An aspartate on a loop, just beside a helical strip of isoleucine, valine and leucine side chains, is the most distinctive residue of this site on the acyl carrier protein from Pontibacter.

Target sequence: MADPRTTLYKEVINLVSRLKAIAPHKLSGPKGLWENGMDIVDVVDIILAVEKKFDVVIPDEVPVYSIDDLVNYLQLRRAS

The starting design is a helical minibinder of 73 residues: SQREQQLRRLLEALRAANSPAGQQRALENAAAAGGEDPRAVVARRREKMQKLMGVLEVQIAEEVERQARGEPQ

In silico complex, binder last:
């Protein structure tokens, strides 16, 4: 059975890829969102899309530098 | 300080994004993307950015006050 984190990771990558027109392989590499050329406005747009898709609220103090940060938070919310 | 300057740069970026021109660009992007109602998208975006700007304003004020108290030694 597929690992739940890997499934969630792919879902978030596909969402960001469609939202920002970035090839998925660039998002799955070692570079964070900022290193892929995104600014704070892009990061906000990504957060909003994730909140809508997964029906969650990501608090403003949660640092989002990478796809992994988003996945970590989503896993935290699922565990609660 | 470097921390204060970094926070002010982030705040200015959010202010520009939440300006009338920035919101119009976001509306056009949401309309082109399809799916969710563009006005609902922009309203949620505006609210999130306003909240984050408020957080940054508090952090800047705290940094300025901390440095002012630390300097008089």
């Amino acid at each position: 059975m597929a690992d739940p984190r890997t499934t969630l990771y792919k879902e978030v990558i596909n969402l960001v890829s469609r939202l920002k027109a970035i090839a998925p392989h660039k998002l799955s590499g070692p570079k964070g969102l900022w290193e892929n050329g995104m600014d704070i406005v892009d990061v906000v747009d990504i957060i909003l899309a994730v909140e809508k898709k997964f029906d969650v609220v990501i608090p403003d103090e949660v640092p989002v530098y990478s796809i992994d940060d988003l996945v970590n938070y989503l896993q935290l919310r699922r565990a609660s | 300080s470097q921390r204060e300057q970094q926070l002010r740069r982030l705040l200015e970026a959010l202010r520009a994004a939440n300006s009338p021109a920035g919101q119009q660009r976001a509306l056009e992007n949401a309309a082109a993307a399809g799916g969710e109602d563009p006005r609902a998208v922009v309203a949620r975006r505006r609210e999130k950015m306003q909240k984050l700007m408020g957080v940054l304003e508090v952090q800047i004020a705290e940094e300025v006050e901390r440095q002012a108290r630390g300097e008089p030694q």

All structures and binding outcomes here are computational estimates, and none has been measured. Each design is made from the running best and compared with it. At first that is the starting design, which has no reliable placement on the target.

With E36->S, the binder is predicted to hold the target about as tightly as before. The edit shortens a binder loop residue and removes its negative charge. Neither version settles into a trustworthy pose, so there are no contacts to compare, and E36 stays.

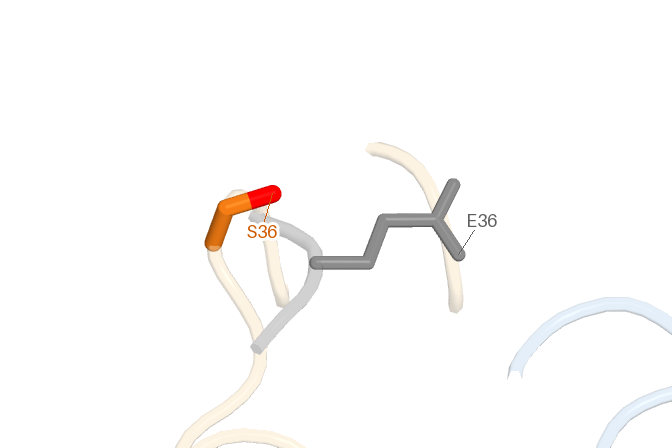
E36->S, with the old binder laid onto the new pose, the old side chain gray and the new one orange; target residues, blue in close-ups, are too distant to draw here. The close-ups each come from a single predicted structure, whose polar contacts are dashed; some don't hold up in repeat predictions, and the text doesn't count them.

As far as predicted binding goes, L14->F is detrimental. Phenylalanine keeps this position in binder helix 1 hydrophobic but brings a bulkier, flat ring. Its shape may fit less well, though the docking is too uncertain to tell. The edit is dropped.

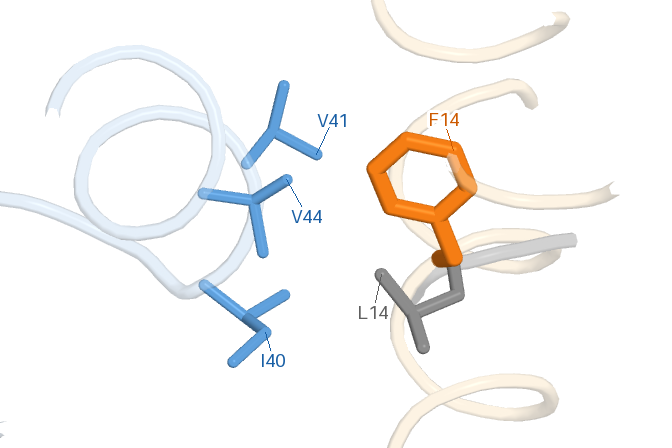
L14->F, with target residues I40, V41 and V44.

Next is L52->A, and this binder is computed to bind more weakly than the running best. Alanine strips most of a hydrophobic side chain from binder helix 3. Lost packing is a reasonable guess, but there is no dependable pose to confirm it. The starting design stands.

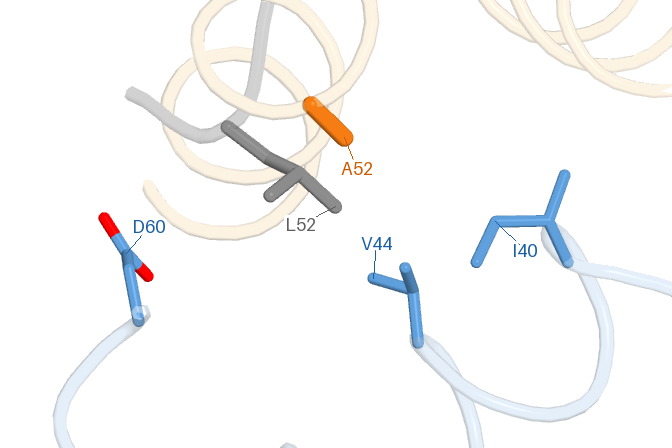
L52->A, with target residues I40, V44 and D60.

Once R45->L/M49->E is made, the modelled interaction is undermined. Together these edits make binder helix 3 more negative, which could be unwelcome against an acidic target. The placement remains uncertain, and neither edit can be blamed separately. Both are discarded.

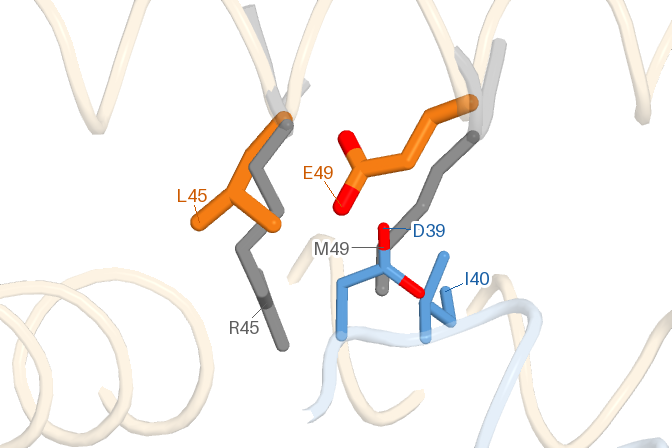
R45->L/M49->E, with the old binder laid onto the new pose and target residues D39 and I40.

Once K51->Q is in the sequence, affinity is expected to be about unchanged. A neutral amide replaces a positive charge on binder helix 3, which suggests that the lysine contributes little. Neither version docks convincingly, and the edit is not kept.

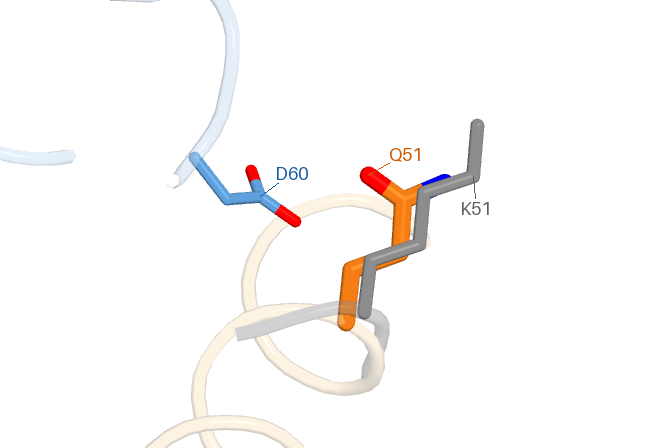
K51->Q, with target residue D60.

The L10->A variant probably binds about equally well, going by the prediction. Trimming this leucine in binder helix 1 has no apparent cost, although tolerance says little while the binder lacks a settled pose. The starting design remains the running best.

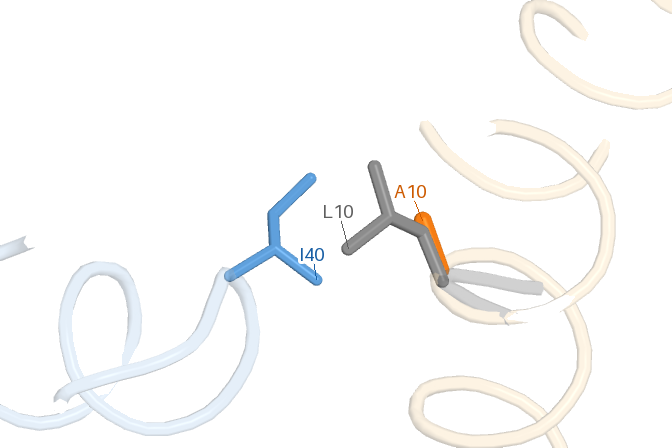
L10->A, with the old binder laid onto the new pose and target residue I40.

With L14->H, the modelled binder appears to bind less tightly. Again there are no reliable contacts to explain it. Both polar histidine and hydrophobic phenylalanine fall short here, so I would infer that the position prefers an aliphatic side chain to a ring. L14 stays.

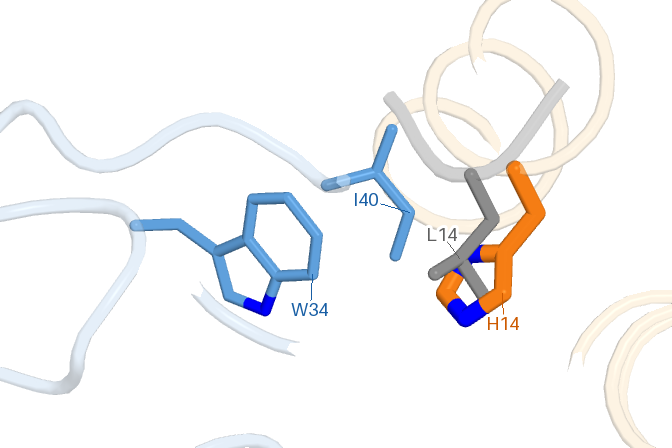
L14->H, with the old binder laid onto the new pose and target residues W34 and I40.

For predicted binding, K51->R is hugely beneficial. The binder now takes up a well-defined pose, in which its R51 rests against the target's loop aspartate, D60, and forms a salt bridge with it. Charge alone seems insufficient as an explanation, since lysine is also positive and does about as well as glutamine. Arginine reaches farther, and its flat guanidinium group can offer paired hydrogen bonds to a carboxylate, which plausibly makes the difference. This design becomes the running best.

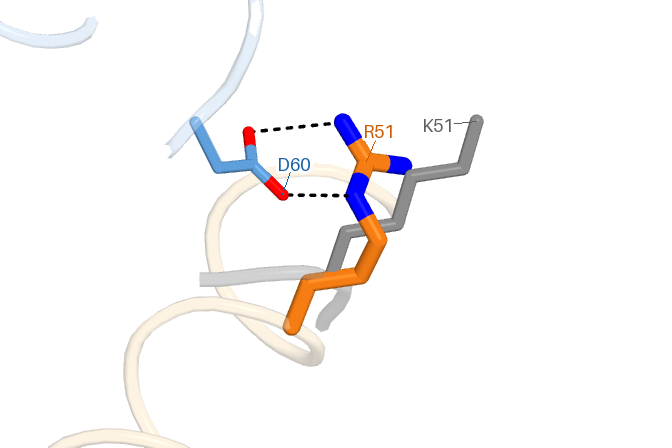
K51->R, with target residue D60.

Evaluating L10->D gives a binder predicted to bind more strongly than the running best. Binder position 10 lies against target I40 both before and after, so the contacts don't explain the gain. Aspartate is hardly an obvious partner for isoleucine, though the earlier alanine result also hints that leucine's bulk is dispensable here. D10 is carried forward with R51.

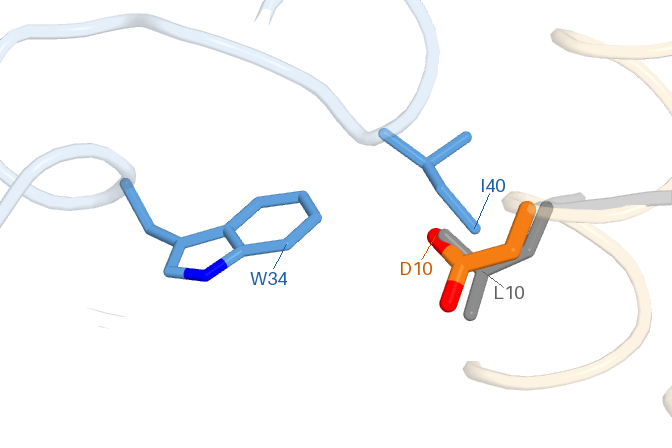
L10->D, with target residues W34 and I40.

Once E36->N is made, the computed interaction is about as strong as in the running best. The binder's loop glutamate leans on target K52, whereas asparagine finds no lasting partner. Meanwhile binder R44 comes to rest against target L48, so the loss and gain may offset each other. The edit is not adopted.

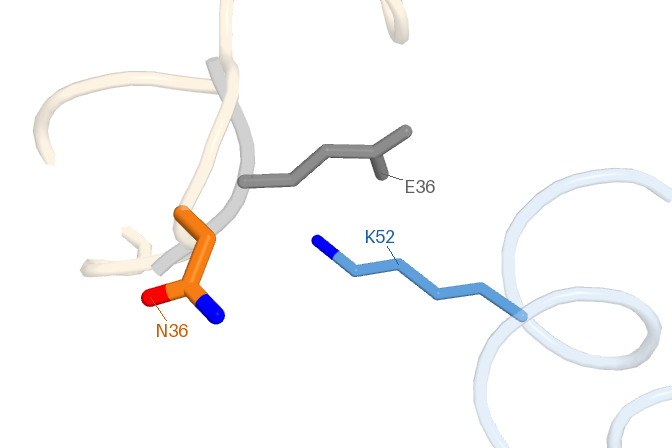
E36->N, with target residue K52.

With E36->K in the sequence, predicted affinity is essentially unchanged. Contact with target K52 again disappears, and binder R44 again meets target L48. Since even a charge reversal is tolerated, this loop position seems to matter little. The running best keeps E36.

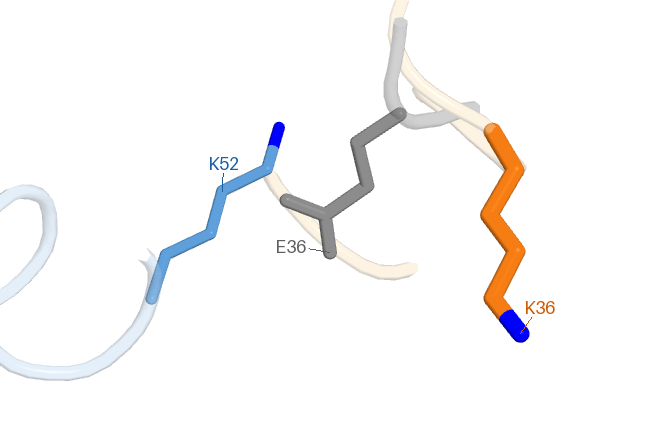
E36->K, with target residue K52.

The L56->V variant is expected to bind about as well as the running best. On binder helix 3, leucine only grazes target I40, and so does the smaller valine. There is presumably little packing to lose at this fringe of the interface, and L56 stays.

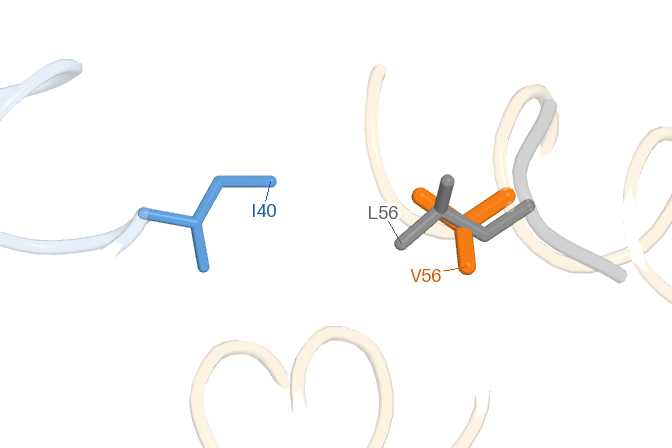
L56->V, with target residue I40.

With M49->I/L52->M, the binder is predicted to grip the target more tightly. Both positions are on binder helix 3. M49 sits against target V41 and V44, while its replacement, I49, merely brushes V44. Position 52 goes the other way, from a leucine that skims target V44 to a methionine lying against D60. Nearby, binder K48 gives up its contact with target I47 and gains a hydrogen bond to the backbone of target I58.

My reading is that contact shifts toward the target's loop, with flexible, unbranched methionine able to reach where leucine does not. The edits arrive together, however, so neither can claim the credit. Both join the running best.

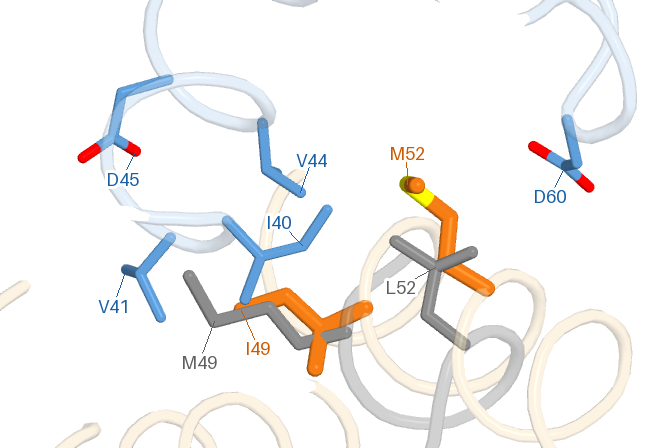
M49->I/L52->M, with target residues I40, V41, V44, D45 and D60.

As far as modelled binding goes, N29->R is neutral. The asparagine on binder helix 2 has no consistent contact with the target, while arginine forms a salt bridge with target D45. An exposed ion pair often barely repays the cost of shedding water and immobilizing a long side chain, which may be the case here. The edit is left out.

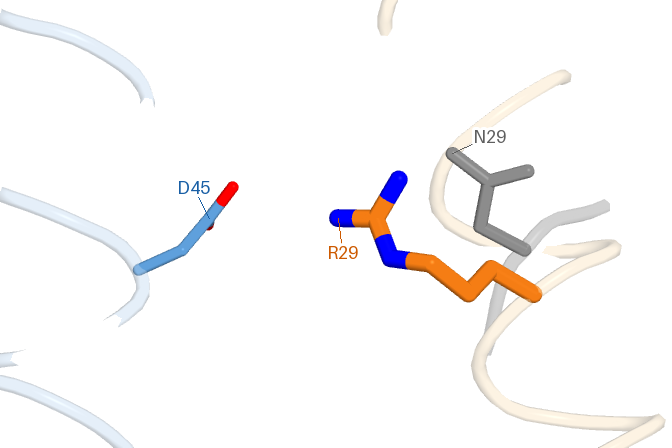
N29->R, with target residue D45.

Q2->R gives a binder computed to bind about as strongly as the running best. Neither residue engages the target steadily from the start of binder helix 1. Extra positive charge away from the interface apparently does little, even against an acidic partner, and Q2 is retained.

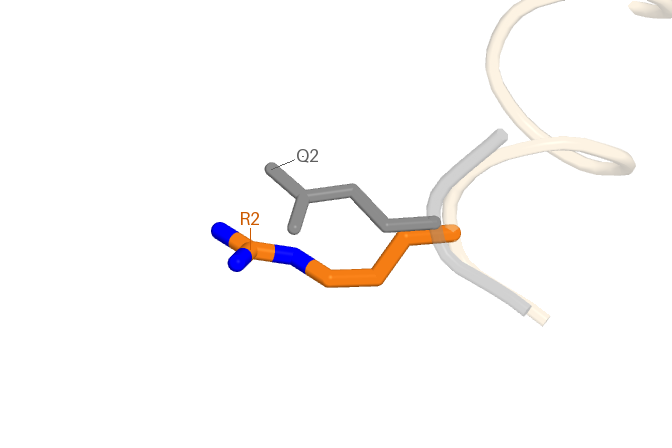
Q2->R, with no target residue near enough to be drawn.

Once K48->L is made, the predicted interaction is severely undermined. This lysine on binder helix 3 uses its whole length: the hydrocarbon stem lies across target V44 and L48, while the amino tip bonds to the I58 backbone and pairs with D60. Leucine keeps the hydrophobic contacts and adds target I47, but cannot make either polar link.

Elsewhere, binder I49 settles against target V44 and binder M52 against target I40, while the salt bridges from binder E36 to target K52 and from binder R45 to target D45 are lost. The added hydrophobic contact apparently cannot replace the polar network, and the edit is rejected.

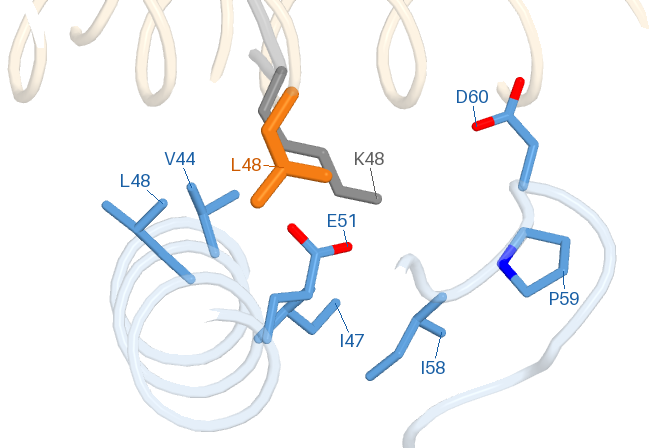
K48->L, with target residues including V44, I47, L48, I58 and D60.

The best design overall carries L10->D/M49->I/K51->R/L52->M. It has a confidently modelled interface and is predicted to bind far better than the starting design.

Final sequence: SQREQQLRRDLEALRAANSPAGQQRALENAAAAGGEDPRAVVARRREKIQRMMGVLEVQIAEEVERQARGEPQ

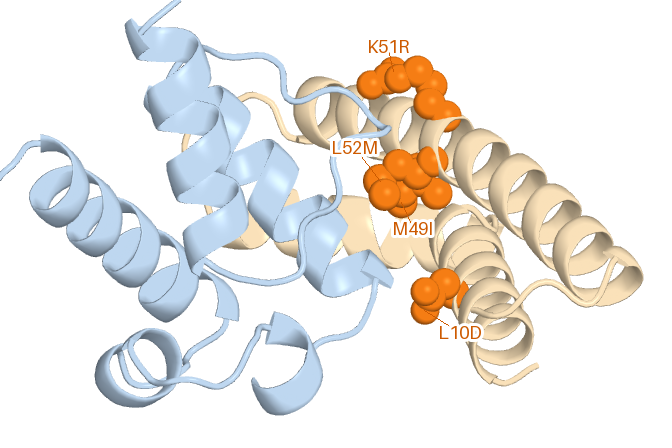
The whole final complex, with the target pale blue, the binder pale orange and the side chains that differ from the start as orange spheres.

What the predictions favor above all is a binder that engages the target's D60 loop from helix 3. That means arginine at binder position 51 to pair with D60, and lysine at 48 to cross target V44 and L48 and reach both D60 and the I58 backbone. Isoleucine at 49 and methionine at 52 are favored as a pair. Along the target's helix, binder R45 pairs with D45 and rests on L48, binder D10 and L14 cover I40, and binder A17 meets V41. Aspartate is preferred to leucine at 10 for unclear reasons, while R45 and A17 are not tested on their own.

The predictions argue against trading binder K48 for leucine, putting a ring at 14, shrinking 52 to alanine, or combining leucine at 45 with glutamate at 49. Binder positions 2, 29, 36 and 56 tolerate the edits tried without benefiting from them. Added positive charge or hydrophobic contact is not enough by itself: the favored side chains have the reach and polar ends to meet the target's loop while the binder covers the hydrophobic strip beside it.